# A nanobody against the Leptospira kmetyi dTDP-4-dehydrorhamnose 3,5-epimerase

This site on the dTDP-4-dehydrorhamnose 3,5-epimerase of Leptospira kmetyi mixes greasy and aromatic side chains with charged ones, chiefly arginines, across strands and adjoining loops. A binder has to cover the nonpolar surface without stripping water from charges or backbone groups that it cannot then satisfy. All structures and outcomes here are computed, so they are plausible estimates rather than measurements.

Target sequence: MVPGAVKAWKRHRRQTQNLTVPIGRVRFAIWDDREDSPTRGTVYMVELGRPDHYRRLRIPAGLWYGFCCLSPQPALIANCADLPHDPHDAELRPQDDARIPYSW

Starting nanobody: QVQLVETGGGLVQAGGSLRLSCAASGNSISLYTMGWYRQAPGKQRELVAAIFPNGVEIYADSVQGRFTISRDNAKNAVYLQMNSLTPEDTAVYFCNADDGWTVGLRGAPDYWGQGTQVTVSS

The predicted pose of the binder on its target:
């Protein structure tokens, strides 16, 4: 993903995401709209990448997420999901969805 | 004010497992980012794993899928399941509670436990 690129918003009904950023730096934003969640309505952010944030991020099913490239060079995002790809498992919302309290 | 007490440390053979527990008191941890850090002799304290209030988890590269963090807000507790232990995992493990938006990425976390020793023999 090229510098400044944004990909948002996606939610999986069943699949858990396991993400690393081996090249570059990426900010993830996670929006929780789950009805019975103590964090409903919030957006949490986490930055992954080298050298200071090389970590594995696990996003449970049911959360909305998006990400943008922060580094001046292109970023590589590696994802290892816990279930096989199923296009009917994923839901999408526009990057600029007005219900999400986050601007890219 | 949150007070944190770690338990479950000890001596274990390489390849073995341990489960660390962190009991919190004084306030609910439901909106805190909870974390486990470790410090080996002569080394800096490093993040092992963290769990956000929304359930998102972060793991250090060094643990490579061997550890699992979990939280139980009803019991006001956080856990670290440690499998396939190696001598390099020997350290004091600390529980941490942070009411910020990100885990330990900037500045000091808000509250720390006293630590529990984990020793992995070869």

Numbering runs sequentially along each chain, without an antibody scheme. Residues belong to the binder unless marked as the target's.

At the start, CDR2 supplies most of the interface. Phe52, Pro53 and Asn54 gather around target Tyr44, while Glu57 and Tyr59 pair backbone to backbone with target Arg58 and Arg56.

## Trial 1: valine 103 to glycine

The Gly103 variant should bind more tightly than the starting design. Val103, in CDR3, has no lasting contact, and glycine only grazes target Met45. So light a touch explains little, though losing the branched side chain may let the loop approach more easily. The edit is kept.

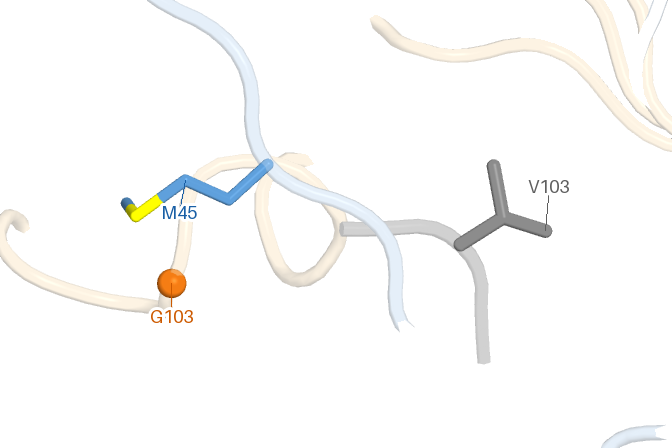
Valine 103 to glycine near target Met45, with the old binder overlaid on the new pose (old side chain gray, new orange, target blue). Throughout, dashed lines are the polar contacts of just the one model drawn; a bond that most other predictions lack is treated as absent in the text.

## Trial 2: threonine 33 to phenylalanine, aspartate 99 to serine, glycine 104 to phenylalanine

Carrying these edits, the binder is predicted to form a stronger interaction than the best design so far. Phe33 in CDR1 rests against target Tyr44, which threonine did not steadily reach. Positions 99 and 104 hold no steady contact before or after, and Ile58 leaves target Val46. Aromatic packing is a plausible gain, but no edit is isolated. All three carry forward.

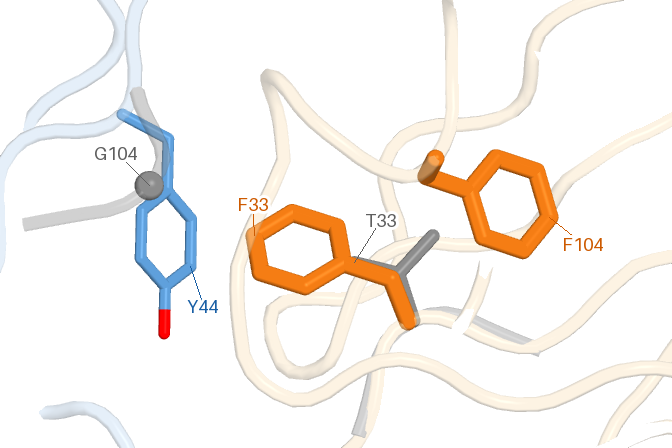
Glycine 104 to phenylalanine and threonine 33 to phenylalanine with target Tyr44, the old binder overlaid on the new pose.

## Trial 3: leucine 31 to phenylalanine, phenylalanine 33 to glutamate, glycine 55 to alanine, leucine 105 to threonine

Predicted affinity falls far below that of the best design so far. Phe31 adds target Thr39 to leucine's contact with target Pro38, but Glu33 merely brushes target Tyr44. Pro53 and Asn54 also leave that ring, although Trp101 reaches it. Positions 55 and 105 remain marginal. A carboxylate may disrupt this nonpolar cluster. The set is dropped.

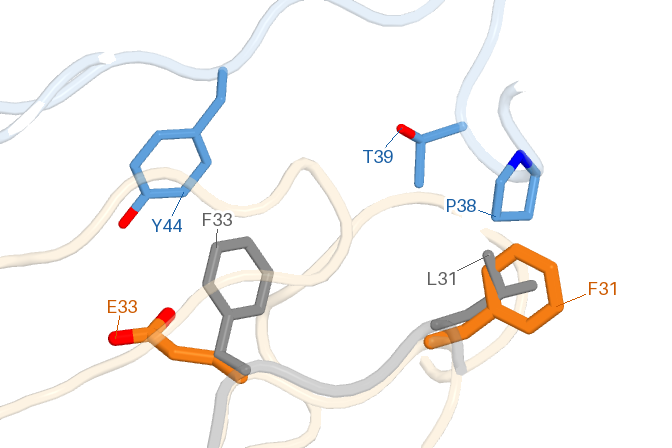
Leucine 31 to phenylalanine and phenylalanine 33 to glutamate, with target Pro38, Thr39 and Tyr44.

## Trial 4: leucine 31 to phenylalanine, glycine 55 to tyrosine, valine 56 to aspartate, glutamate 57 to histidine

If tested, this variant should come out far behind the best design so far. It has no reliable pose, so only the old contacts offer clues. Aspartate puts charge where Val56 meets greasy target Ile30, and histidine cannot reproduce Glu57's salt bridge to target Arg58. Either could contribute, and nothing is kept.

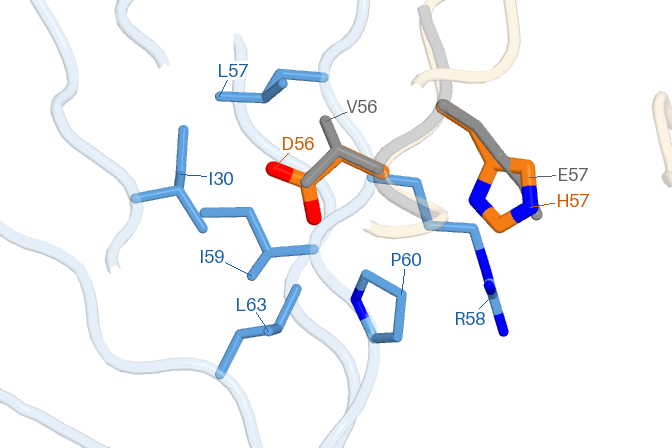
Valine 56 to aspartate and glutamate 57 to histidine, overlaid on the earlier pose near target Ile30 and Arg58.

## Trial 5: phenylalanine 52 to leucine, isoleucine 58 to glutamate, tryptophan 101 to arginine

This variant should bind less tightly than the best design so far. Leu52 still meets target Tyr44, but Glu58 only skims target Arg55 and Leu57, where isoleucine sat firmly. Arg101 loses tryptophan's faint touch on target Met45. Thinner nonpolar packing may be the cost, and the edits are discarded.

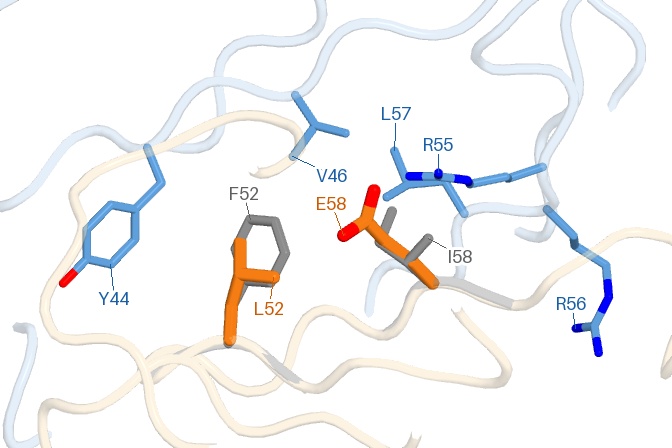
Isoleucine 58 to glutamate and phenylalanine 52 to leucine, with target Tyr44, Arg55 and Leu57.

## Trial 6: phenylalanine 33 to methionine, phenylalanine 52 to tyrosine, glycine 55 to tyrosine, tyrosine 59 to aspartate

With these edits, the modelled interaction is far weaker than that of the best design so far. Met33 loses target Tyr44, while Tyr52 retains it and Trp101 gains it. Tyr55 hardly engages. Asp59 keeps its backbone bond to target Arg56 and adds a salt bridge, which evidently cannot rescue the combination. None carries forward.

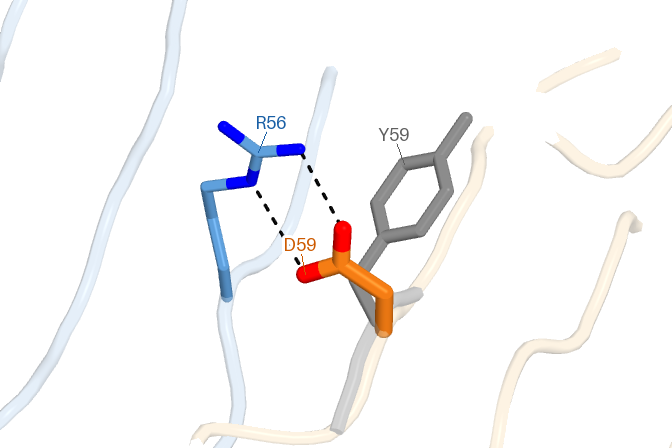
Tyrosine 59 to aspartate beside target Arg56.

## Trial 7: phenylalanine 33 to leucine, glycine 55 to phenylalanine, valine 56 to tyrosine, tyrosine 59 to lysine

Expected affinity is greatly diminished versus the best design so far, and no dependable pose emerges. Rings at 55 and 56 may crowd CDR2 near target Pro60 and Ile30, while Lys59 brings positive charge toward target Arg56. The Phe33 ring also goes, so the cause stays open. The set is rejected.

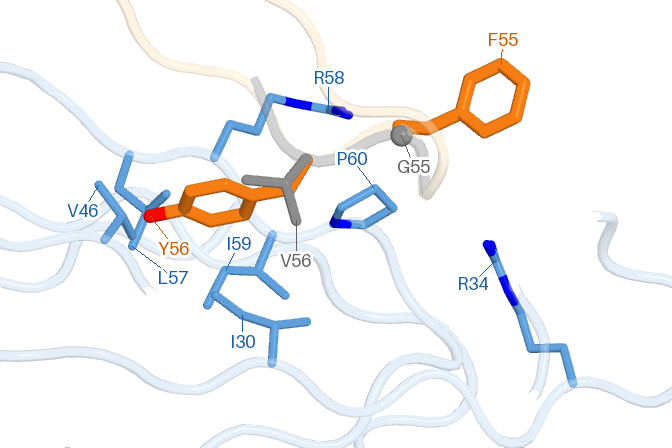
Valine 56 to tyrosine and glycine 55 to phenylalanine, overlaid on the earlier pose near target Ile30 and Pro60.

## Trial 8: serine 30 to arginine, tryptophan 101 to tyrosine, leucine 105 to tyrosine, alanine 108 to threonine

This combination is expected to come out ahead of the best design so far. Where Leu105 only grazed target His53, Tyr105 lies against target Val46 and forms a backbone hydrogen bond with target Met45. Gly103 also bonds to that residue's backbone, and Phe104 covers its side chain. Arg30 gains contact with target Pro38, while Tyr101 and Thr108 have no steady partner.

CDR3 now appears to satisfy an exposed strand edge and shelter it with aromatic rings, though no single edit can claim the gain. All four are kept.

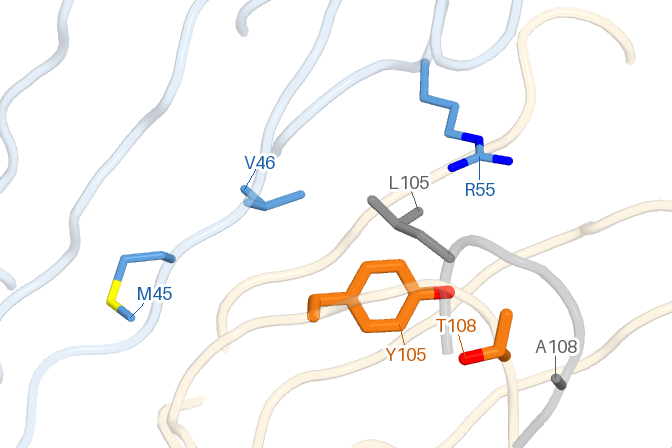
Leucine 105 to tyrosine and alanine 108 to threonine with target Met45, Val46 and Arg55, the old binder overlaid on the new pose.

## Trial 9: asparagine 54 to phenylalanine, glutamate 57 to aspartate, threonine 102 to valine

This variant should bind far less tightly than the best design so far. No pose is trustworthy. Asn54 normally lies on target Tyr44 and hydrogen-bonds to target Arg34 through a backbone group, an arrangement a bulky ring may upset. The shorter Asp57 may struggle to reach target Arg58, while Thr102 had little contact to lose. The edits are dropped.

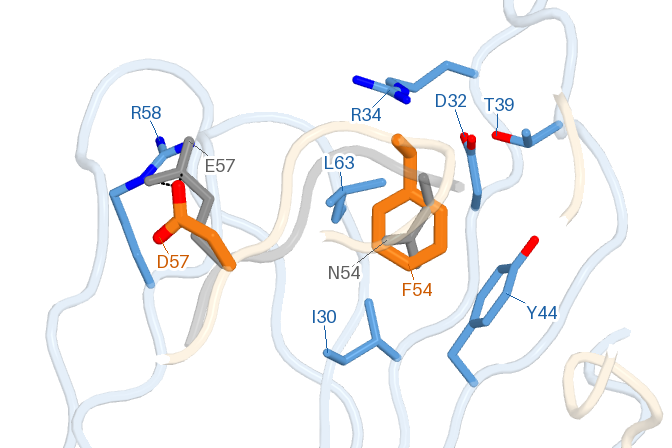
Asparagine 54 to phenylalanine and glutamate 57 to aspartate, with target Arg34, Tyr44 and Arg58.

## Trial 10: phenylalanine 52 to aspartate

Carrying Asp52, the binder is predicted to interact far more weakly than the best design so far. Phe52 spans target Tyr44 and Val46, whereas the variant has no credible pose. This lone edit suggests that the patch needs nonpolar bulk and tolerates a small, charged group poorly. Phenylalanine stays.

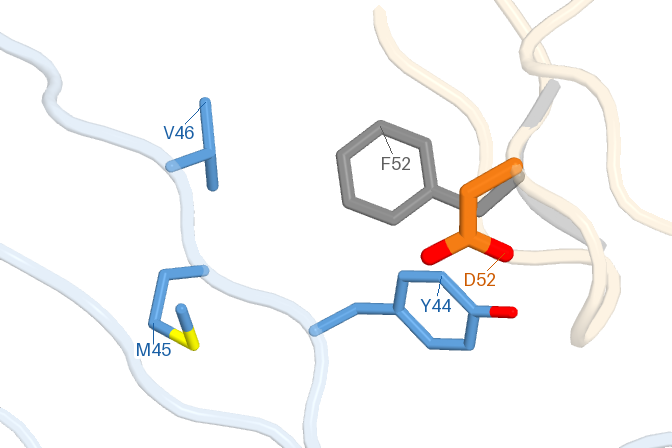
Phenylalanine 52 to aspartate, overlaid on the earlier pose beside target Tyr44, Met45 and Val46.

## Trial 11: phenylalanine 33 to threonine, glycine 103 to valine, phenylalanine 104 to glutamine

Computed affinity is lower than for the best design so far. Thr33 loses target Tyr44, and Gln104 gives up target Met45 and Glu47. Positions 103 and 105 lose their backbone bonds to target Met45, and Tyr105 leaves target Val46. New contacts with target Pro38, Thr39 and Arg56 apparently cannot compensate. The set is discarded.

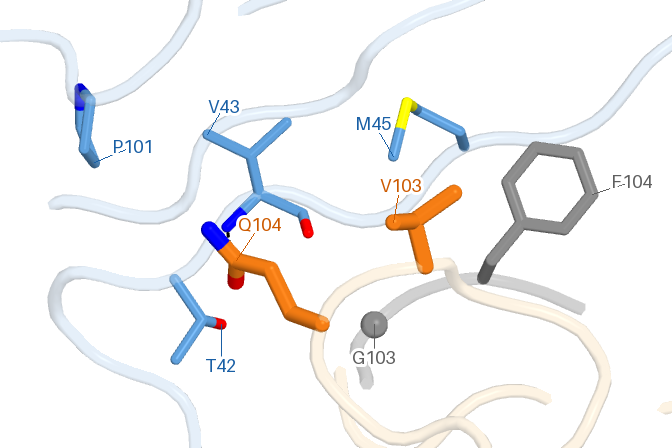
Phenylalanine 104 to glutamine and glycine 103 to valine near target Val43 and Met45, the old binder overlaid on the new pose.

## Trial 12: arginine 30 to lysine, proline 53 to glutamate, glutamate 57 to arginine

If tested, these edits should leave the binder well behind the best design so far. The model cannot place the variant reliably. Arg57 would turn the salt bridge with target Arg58 into repulsion, and Glu53 puts charge where proline meets target Tyr44. Lys30 at least preserves its predecessor's charge. None is kept.

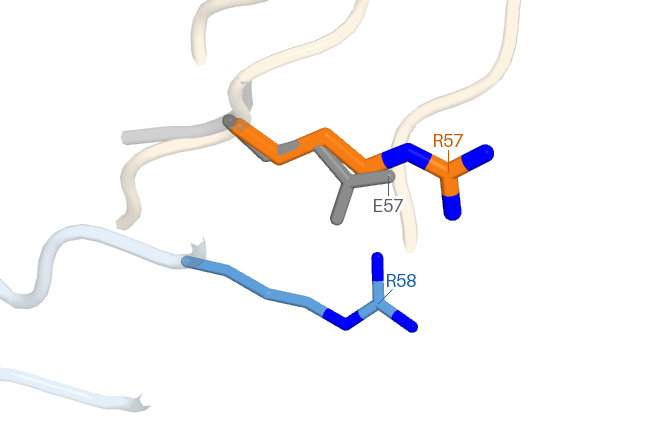
Glutamate 57 to arginine, overlaid on the earlier pose beside target Arg58.

## Trial 13: leucine 31 to phenylalanine

The Phe31 variant should bind about as well as the best design so far. Leucine brushes target Pro38, Thr39 and Tyr44, while the ring settles on target Thr39. This peripheral contact seems to add little, and leucine stays.

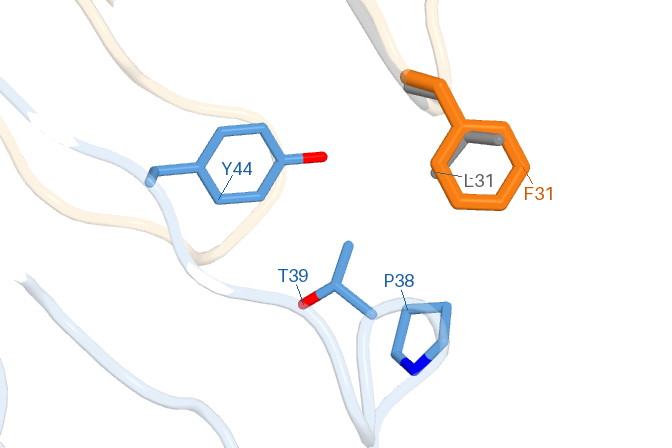
Leucine 31 to phenylalanine beside target Pro38, Thr39 and Tyr44.

## Trial 14: phenylalanine 52 to glutamine, proline 53 to asparagine, tyrosine 59 to tryptophan, phenylalanine 104 to valine

The predicted interaction is much weaker than that of the best design so far. Gln52 hydrogen-bonds to target Tyr44 but loses target Val46. Asn53 shifts to target Pro38 and Thr39, and Phe33 also leaves target Tyr44. Trp59 preserves tyrosine's contacts, while Val104 keeps target Met45 but loses target Glu47. The added hydrogen bond seems a poor exchange for nonpolar coverage. The edits are rejected.

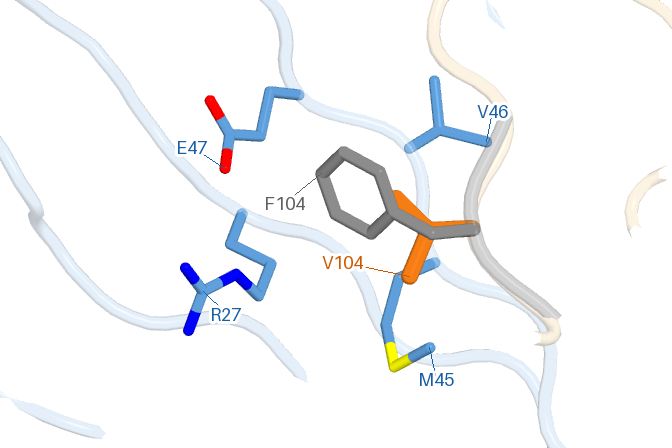
Phenylalanine 104 to valine, with target Met45, Val46 and Glu47.

## Trial 15: isoleucine 58 to glutamate

Modelled affinity drops relative to the best design so far. Glu58 keeps isoleucine's contact with target Arg55 and adds a salt bridge. However, Gly103 and Tyr105 lose their backbone bonds to target Met45, despite a new bond there from Tyr101, and Arg30 leaves target Pro38. A charge here may unsettle the wider fit. Isoleucine stays.

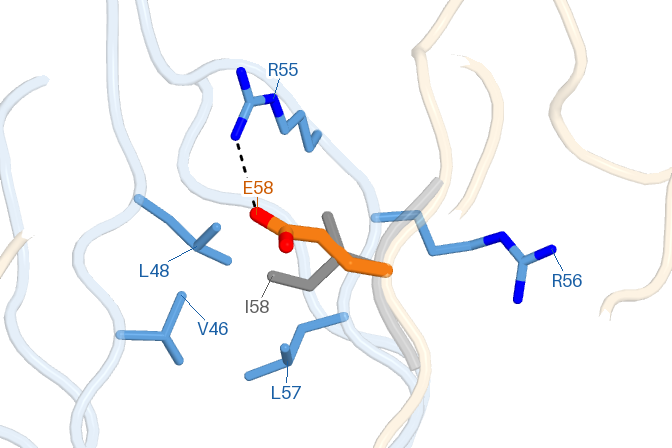
Isoleucine 58 to glutamate, with target Val46, Arg55 and Leu57.

## Trial 16: phenylalanine 52 to methionine, isoleucine 58 to threonine, phenylalanine 104 to leucine

This variant is expected to finish far behind the best design so far. Met52 holds target Tyr44 but loses target Val46, as does Tyr105. Thr58 slips off target Arg55, Leu104 only skims target Met45, and Arg30 leaves target Pro38. These less bulky side chains probably underfill the interface, and none is retained.

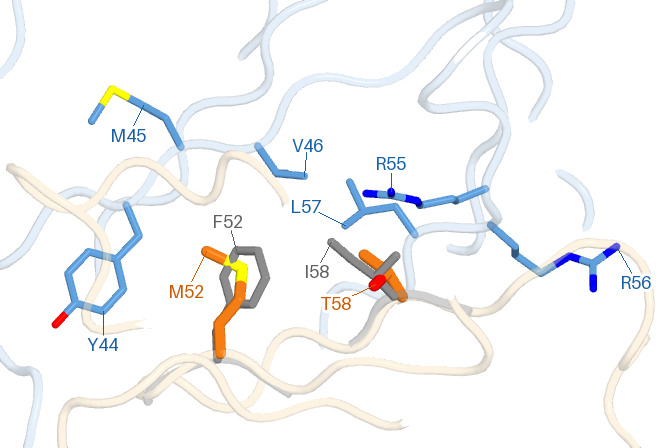
Phenylalanine 52 to methionine and isoleucine 58 to threonine, with target Tyr44, Val46 and Arg55.

## Trial 17: glycine 55 to alanine

The Ala55 variant should bind roughly as well as the best design so far. Both residues just graze target Pro60, and Arg30 gains a hydrogen bond to the backbone of target Pro38. A methyl group appears to fit without helping, so glycine stays.

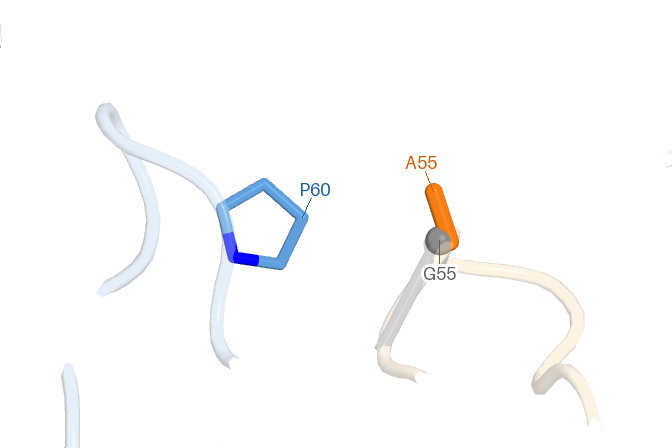
Glycine 55 to alanine beside target Pro60.

## Trial 18: leucine 31 to alanine, valine 56 to serine, isoleucine 58 to lysine, tyrosine 59 to leucine

With these edits, the computed interaction is far weaker than that of the best design so far. No convincing pose remains. Ser56 offers less nonpolar surface to target Ile30 and Leu57, Lys58 may repel target Arg55, and Leu59 removes the ring against target Arg56. Their separate effects, and that of Ala31, are unknown. The set is dropped.

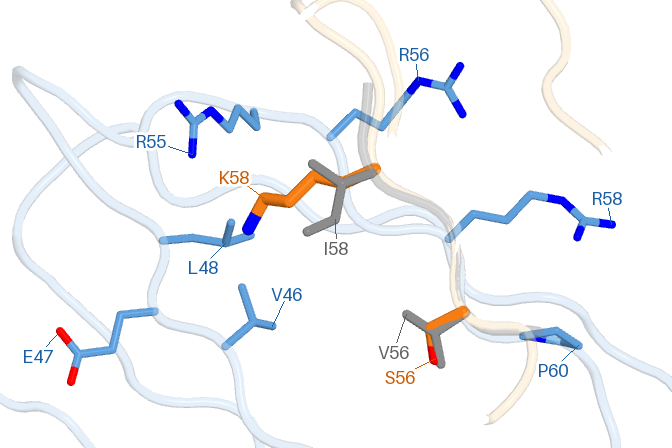
Isoleucine 58 to lysine and valine 56 to serine, overlaid on the earlier pose near target Arg55, Arg56 and Arg58.

## The resulting design

The best design overall comes from trial 8 and includes the edits of trials 1 and 2. It is predicted to bind far more tightly than the start, with a confidently modelled interface.

Final sequence: QVQLVETGGGLVQAGGSLRLSCAASGNSIRLYFMGWYRQAPGKQRELVAAIFPNGVEIYADSVQGRFTISRDNAKNAVYLQMNSLTPEDTAVYFCNADSGYTGFYRGTPDYWGQGTQVTVSS

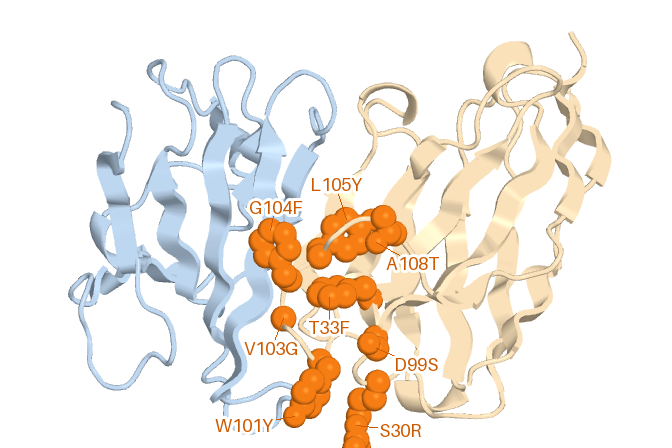
The whole final complex, with the target pale blue, the binder pale orange and side chains that differ from the start as orange spheres.

## What this target wants

The predictions favor nonpolar cover for target Tyr44 and Val46. Phe52 has the most direct support, with Phe33, Pro53 and Asn54 completing the cluster around target Tyr44. In CDR3 they favor glycine at 103 and aromatics at 104 and 105, with backbone pairing to target Met45, although the aromatics are judged only in combinations.

Along CDR2, the favored pattern is compact, nonpolar Val56 against target Ile30 and Leu57, acidic Glu57 against target Arg58, hydrophobic Ile58 against target Arg55, and Tyr59 along target Arg56. Framework Leu47 and Asp61 meet target Arg55 and Tyr54, and Arg30 meets target Pro38. Phenylalanine at 31 and alanine at 55 are each tolerated without predicted gain.

The predictions argue against aspartate at 52 and glutamate at 58, even when the latter forms a salt bridge. On weaker evidence from combined edits, they also disfavor large rings at 54 to 56, positive charge at 57 to 59, and removing the rings at 33 and 104.